The target was a YopX protein domain-containing protein from Bacillales.

Target sequence: MVGRNNWNSYFEQKFDGFFIKPYALEKIEKKHSVYESELEDALDDPCWVINKNNKSGPLLPNGVQPEGEVFDIFCETSEGRLLKVVGRLYEGGRFQIITVLPGNKISINERQYYIREKELICSD

Starting nanobody, numbered sequentially: QVQLVESGGSLVQPGGSLRLSCAASGRNFKPAVMGWFRQAPGKEREFVAAINLLEGKINYADSAKGRFTLSRDNTKNTVYLQMNSLKPDDTAVYYCAAKLILTDDVGEETFKYWGQGTQVTVSS

Computed backbone of the complex, before any changes:
Amino acid sequence: MVGRNNWNSYFEQKFDGFFIKPYALEKIEKKHSVYESELEDALDDPCWVINKNNKSGPLLPNGVQPEGEVFDIFCETSEGRLLKVVGRLYEGGRFQIITVLPGNKISINERQYYIREKELICSD
Amino acid sequence: QVQLVESGGSLVQPGGSLRLSCAASGRNFKPAVMGWFRQAPGKEREFVAAINLLEGKINYADSAKGRFTLSRDNTKNTVYLQMNSLKPDDTAVYYCAAKLILTDDVGEETFKYWGQGTQVTVSS
């Protein structure tokens, strides 16, 4: 199939575990009403869809470019709530969760990407 | 579907040693924390030990310190609890538990994944 993006395989080969800083978790809970237990539920989704985030990204406050590659993880809780998990994959496979957006804050193009790739990855 | 499978629970004499194992399974399951809790008859479940799988840091309950050693096998997604100098007070069902996301909170309520338990009995 010509042109298919395979970020799931790339990510899954490198990925070795999630972490989130206390500040980020607090922000996600307050700003987006996404809680740790719900986030864990979504990240256990066997049908998650990975996309490379190609933003160059802002520099750190000290002017240093953050290391690692930025990815979006599209995943659903067991109750069907769609989340977009944004994070940075470091060498060694640690994935730092930076923020989480609920479905109503996910762009139309990203939602279309999710729907198409999910059918290919997790078709019945 | 994630499964945690404990093994190694047995009857052992006071002063003896026992090694418990917990294997985590599931496609793409990469827990950030794994640990052990125990529940003696008529008592509440209590923390024993946990390992931060991303950084390698290990925390022990006071009752386990100096007698129990938690270790991991990176190739098998497995953790071990070596229990030495066992006492009758160590008699309990030992539960393996895991968290998918590393956070600063390792309270029992933050662990989503639990095994069925393995019985350890220390008696003459």
């Amino acid at each position: 199939m010509v042109g298919r993006n395979n970020w799931n395989s790339y990510f899954e080969q490198k990925f070795d575990g999630f972490f989130i800083k206390p500040y980020a978790l607090e922000k996600i809970e307050k700003k987006h009403s996404v809680y740790e237990s719900e986030l864990e539920d979504a990240l256990d989704d066997p049908c998650w869809v990975i996309n490379k985030n190609n933003k160059s990204g802002p520099l750190l406050p000290n002017g240093v470019q953050p290391e690692g590659e930025v990815f979006d993880i599209f995943c659903e809780t067991s109750e069907g709530r769609l989340l977009k998990v944004v994070g940075r994959l470091y060498e060694g496979g640690r994935f730092q969760i930076i923020t989480v957006l609920p479905g109503n804050k996910i762009s139309i193009n990203e939602r279309q990407y999710y729907i198409r790739e999910k059918e290919l990855i997790c078709s019945d | 579907q994630v499964q945690l499978v404990e093994s190694g629970g047995s009857l052992v004499q006071p002063g003896g040693s026992l090694r418990l194992s917990c294997a985590a399974s599931g496609r793409n399951f990469k827990p950030a924390v794994m640990g052990w809790f125990r529940q003696a008859p008529g008592k509440e479940r209590e923390f024993v030990a946990a390992i931060n799988l991303l950084e390698g840091k290990i925390n022990y309950a006071d009752s386990a310190k100096g007698r129990f050693t938690l270790s991991r096998d990176n190739t098998k997604n497995t953790v071990y609890l070596q229990m030495n100098s066992l006492k009758p007070d160590d008699t309990a069902v030992y539960y393996c538990a895991a968290k998918l996301i590393l956070t600063d909170d390792v309270g029992e309520e933050t662990f989503k994944y639990w095994g069925q338990g393995t019985q350890v009995t220390v008696s003459s």

All structures and effects were computed, not measured by experiment.

The first candidate changed Leu100 and Ile101, both in CDR3, to Phe. Leu100 had rested against target Phe18, Glu40 and Leu43, and Ile101 among Phe18, Phe19, Ile20, Leu39, Glu40, Leu43 and Ile97. Both backbones had hydrogen-bonded to Glu40. The predicted grip loosened sharply. No reliable pose emerged, perhaps because two rings overfilled this largely hydrophobic site.

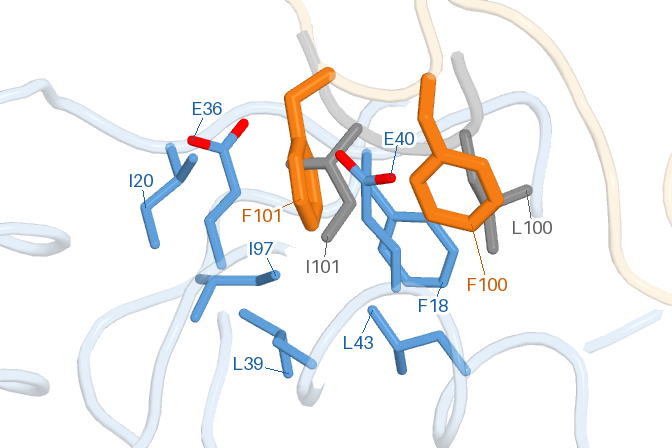
Leu100 and Ile101 to Phe near target Phe18, Glu40 and Leu43, with old side chains gray, new ones orange and target residues blue. Here and below, any dashes link polar atoms that lie close in one sampled model; the text follows the consensus of the predictions, so the two can differ.

The next candidate changed Leu100 to Ser and Leu102 to Phe. Leu102 had lain against target Phe19, pairing its backbone with Phe18 and Ile20. Against the incumbent, still the starting design, predicted binding was worse. Phe102 kept those contacts. Ser100 hydrogen-bonded to Glu40 but gave up leucine's hydrophobic packing, the likelier cost.

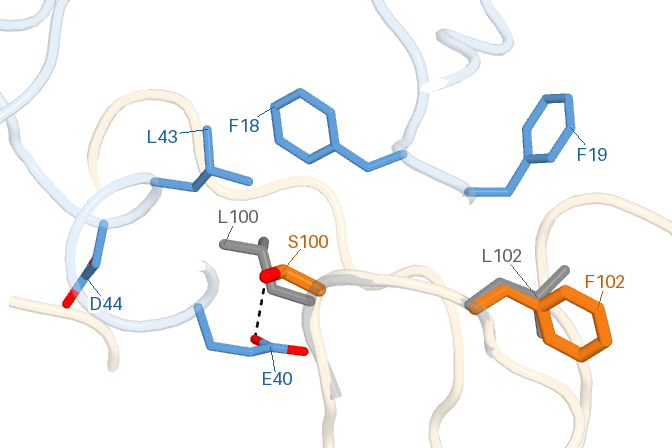
Leu100 to Ser and Leu102 to Phe near target Phe18, Phe19 and Glu40.

Leu102 to Tyr came with Asp105 to Leu and Thr110 to His, all in CDR3. Asp105 had made no lasting contact, and Thr110 had only grazed target Glu36. With these changes, predicted binding improved, and the candidate became the incumbent. Tyr102 preserved the backbone pairing and Phe19 contact, Leu105 stayed clear of the target, and His110 hydrogen-bonded to Glu36. That bond may have helped, though no change was tested alone.

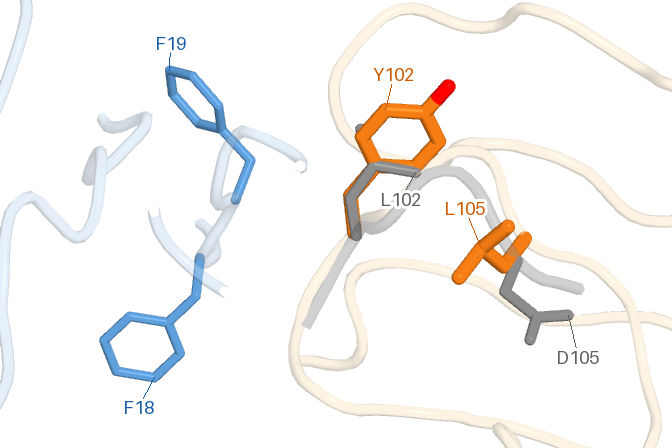
Leu102 to Tyr and Asp105 to Leu, with target Phe18 and Phe19.

The following candidate changed Lys30 (CDR1) to Tyr, Glu55 (CDR2) to Tyr and Tyr113 (CDR3) to His. Lys30 had touched target Phe15 and Asp16, hydrogen-bonding to the Phe15 backbone. Glu55 had formed a salt bridge with Arg94, and Tyr113 a hydrogen bond with Asp44. The modelled grip became far looser. The replacements still touched Phe15, Arg94 and Asp44, but all three polar links vanished, and packing apparently could not compensate.

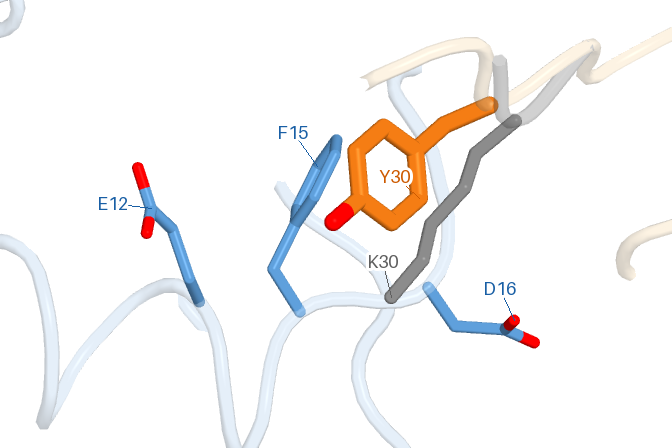
Lys30 to Tyr near target Glu12, Phe15 and Asp16.

Leu100 to Met, Ile101 to Gly and Tyr102 to Asn altered the stretch lying on target Phe18 to Ile20 and the helix around Glu40. The prediction was far worse than for the incumbent, and no dependable pose was found. Glycine probably left the hydrophobic site empty and made the loop more flexible.

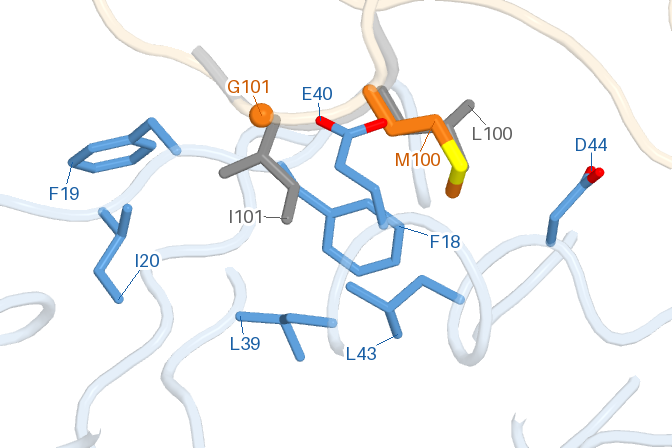
Leu100 to Met and Ile101 to Gly, laid onto the incumbent's pose near target Phe18, Leu39 and Leu43.

Another candidate changed Lys30 to Thr, Leu100 to Asn and His110 to Met. In the incumbent, these had touched target Phe15 and Asp16; Glu40, Leu43 and Asp44; and Glu36, respectively. With them changed, predicted binding weakened greatly. The nanobody could not be placed with confidence, so the loss could not be traced to one position.

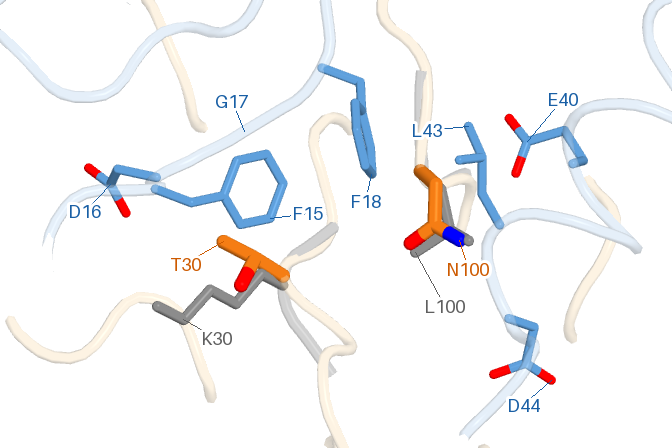
Lys30 to Thr and Leu100 to Asn near target Phe15, Asp16, Glu40 and Leu43.

Glu55 to Arg and Lys99 (CDR3) to Asp reversed two charges, alongside Tyr102 to Ser. Glu55 had paired with target Arg94, Lys99 with Glu36, and Tyr102 had covered Phe19. The computed grip slackened drastically. Both salt bridges disappeared, Arg55 moved onto Phe19, and Asp99 sat near the like charges of Glu36 and Glu40. Ser102 kept the backbone pairing but lost Phe19. Repulsion and lost packing probably both contributed.

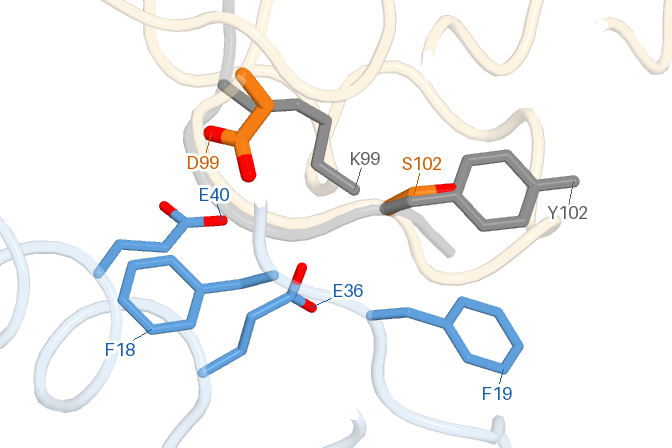
Lys99 to Asp and Tyr102 to Ser near target Phe19, Glu36 and Glu40.

Next came Lys30 to Leu, Leu54 to Ile and Ile101 to Arg. Lys30 had bonded to target Phe15, Leu54 in CDR2 had leaned on Gly17, Phe19 and Arg94, and Ile101 had filled the hydrophobic site. Predicted binding fell far below the incumbent's, with no trustworthy pose. The main suspect was arginine, whose charge is costly to bury among nonpolar side chains.

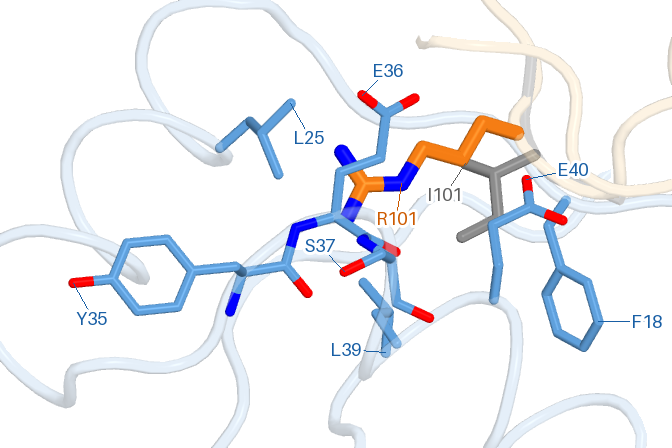
Ile101 to Arg, laid onto the incumbent's pose near target Phe18, Leu39 and Glu40.

Leu54 to Phe, Leu100 to Val and Tyr113 to Phe replaced residues that had touched target Phe19, Leu43 and Asp44, respectively. With this set, binding was predicted to weaken. Phe54 added contact with Phe18 and a backbone hydrogen bond to Arg94. However, the shorter Val100 no longer reached Leu43, and Phe113 lacked the hydroxyl to bond with Asp44. The salt bridges from binder Glu55 and Lys112 also went. These losses seemingly outweighed the gains.

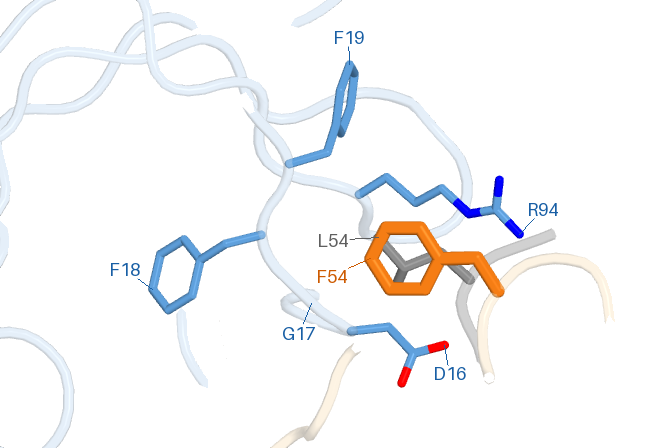
Leu54 to Phe near target Gly17, Phe18, Phe19 and Arg94.

Ile101 to Arg was also combined with Tyr113 to Gly, replacing the residue in the target's hydrophobic site and the ring bonded to its Asp44. The expected grip loosened severely. As with every replacement of Ile101, no credible pose emerged, suggesting a need for a medium-sized aliphatic side chain there, although it was never changed alone.

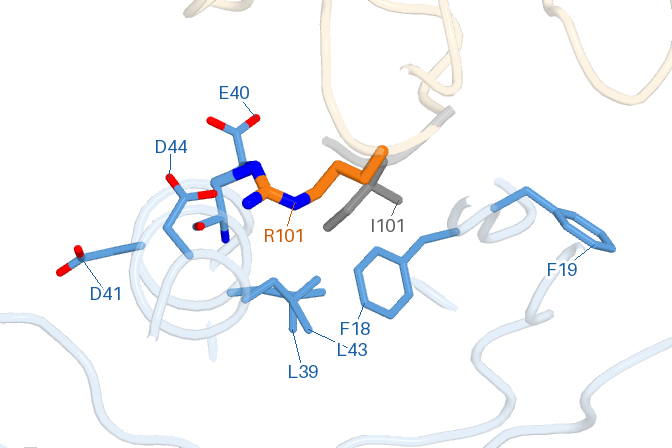
Ile101 to Arg near target Phe18, Leu39, Glu40 and Leu43.

A further candidate changed Ala32 (CDR1) to Val, and Lys99 to Ile and Lys112 to Thr in CDR3. Ala32 had brushed target Phe18, while the lysines had formed salt bridges with Glu36 and Asp41. It fared worse than the incumbent in the prediction. Val32 met Gly17 and Phe19, but binder Leu54 lost Gly17 and Arg94. Ile99 made no lasting contact, and Thr112 hydrogen-bonded to Glu40 instead. Removing positive charge beside the acidic helix plausibly hurt.

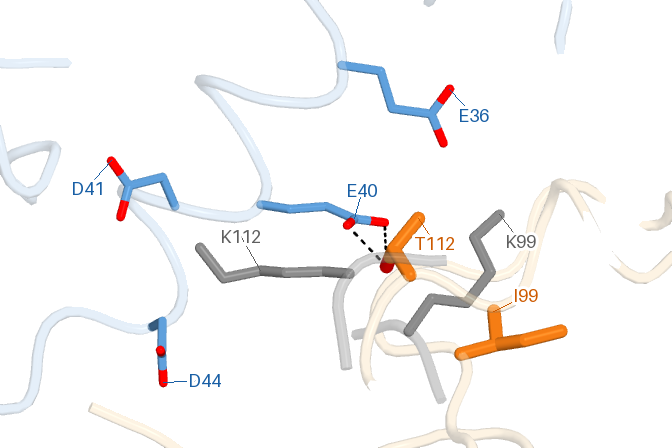
Lys99 to Ile and Lys112 to Thr near target Glu36, Glu40 and Asp41.

Lys30 to Tyr, Leu100 to Val and His110 to Phe replaced the hydrogen-bonding partners of target Phe15 and Glu36 and the leucine on Leu43. With these changes, modelled binding weakened. Tyr30 lay against Phe15 and Trp48 without the bond, Val100 again missed Leu43, and Phe110 hardly reached Glu36. The rings were probably poor substitutes for hydrogen-bond donors.

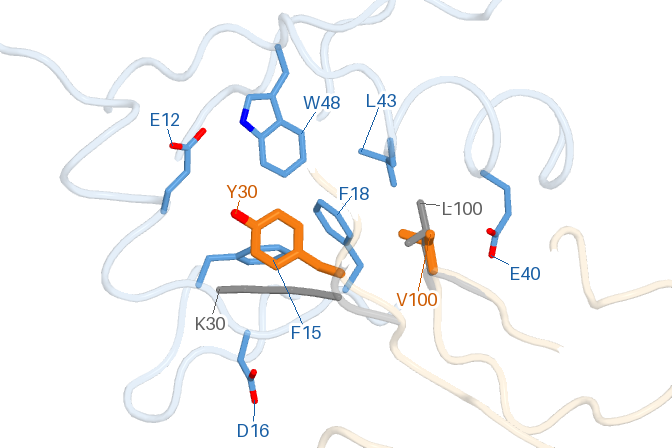
Lys30 to Tyr and Leu100 to Val near target Phe15, Phe18, Leu43 and Trp48.

Pro31 (CDR1) to Leu and Val106 (CDR3) to Tyr accompanied Glu55 to Asp. Of the old residues, only Glu55 had held a steady contact, with target Arg94. The predicted grip neither tightened nor loosened appreciably, and the incumbent stayed. None of the new residues engaged the target. Binder Lys99 also lost its bridge to Glu36, while Lys30 traded its Phe15 hydrogen bond for a bridge to Asp16. Neither lost bridge appeared essential.

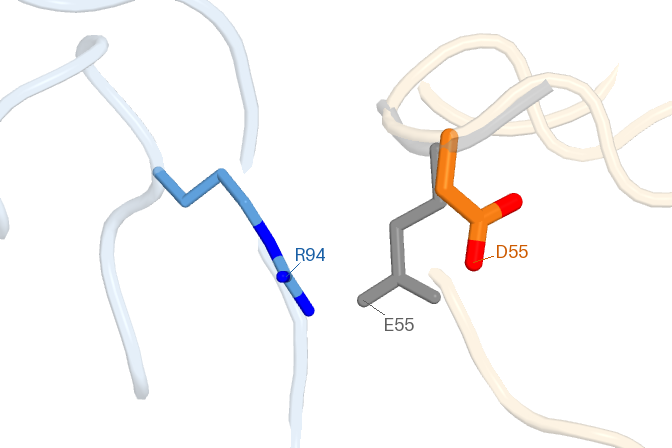
Glu55 to Asp, with target Arg94.

Val106 to Phe was paired with Lys112 to Arg. Val106 had stayed off the target, whereas Lys112 had lain along its Glu40 and formed a salt bridge with Asp41. Predicted binding was better, making this the incumbent. Arg112 kept those contacts and added a bridge to Asp44, probably because its broad guanidinium group could span both carboxylates. Phe106 made no steady contact, though an indirect contribution remained possible.

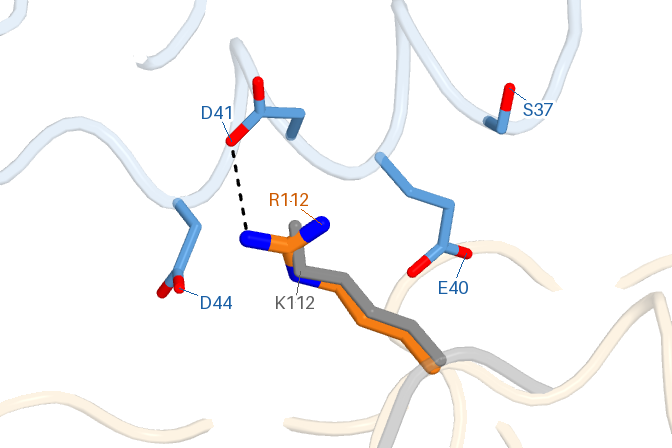
Lys112 to Arg near target Glu40, Asp41 and Asp44.

Phe29 (CDR1) to Val then came with Glu55 to Asp and Lys99 to Ser. Phe29 had had no stable contact, Glu55 had paired with target Arg94, and Lys99 by now only skimmed Glu36 and Glu40. With these changes, predicted binding held roughly steady, and the incumbent remained. Val29 and Asp55 did not engage the target, and Ser99 hydrogen-bonded to Glu40. Binder Ile101 lost its bond to Glu40 and Arg112 its bridge to Asp44, and the contacts did not explain why this cost so little.

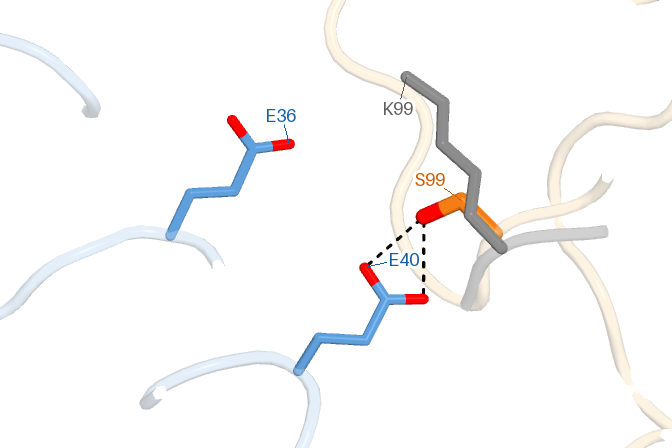
Lys99 to Ser near target Glu36 and Glu40.

The best design carried Leu102 to Tyr, Asp105 to Leu, Val106 to Phe, Thr110 to His and Lys112 to Arg. It had a confidently modelled interface and was predicted to bind far better than the starting nanobody.

Final sequence: QVQLVESGGSLVQPGGSLRLSCAASGRNFKPAVMGWFRQAPGKEREFVAAINLLEGKINYADSAKGRFTLSRDNTKNTVYLQMNSLKPDDTAVYYCAAKLIYTDLFGEEHFRYWGQGTQVTVSS

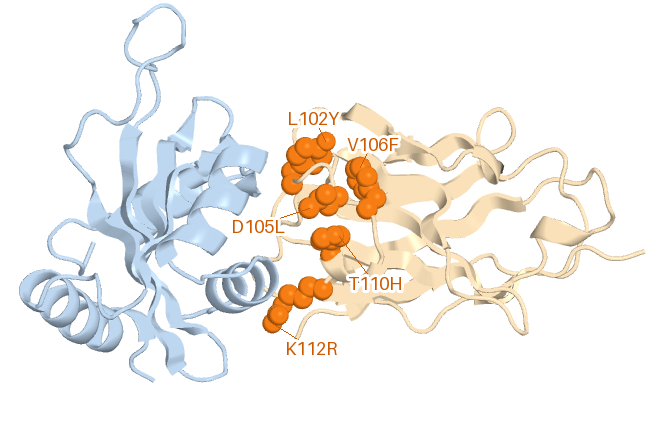
The final complex, with the target pale blue, the nanobody pale orange and side chains that differ from the start as orange spheres.

The predictions favored a CDR3 with a hydrophobic core: Ile101 between the target's Phe18 strand and Leu39 helix, Leu100 reaching Leu43, and Tyr102 covering Phe19 while its backbone paired with Phe18 and Ile20. Along the target's acidic helix they favored donors and positive charge, with His110 at Glu36, Arg112 at Asp41 and Asp44, and Tyr113 at Asp44. Outside CDR3, the best design kept Lys30 by target Phe15 and Asp16, and Leu54 on Gly17 and Phe19.

Because changes came in groups, these preferences were inferred. The predictions argued against aromatic, charged or absent side chains at binder position 101, shorter or polar ones at 100, acid at 99, and removing the donors at 30, 110 and 113. Asp55 and Ser99 were tolerated, as were the changes tried at 29, 31, 105 and 106.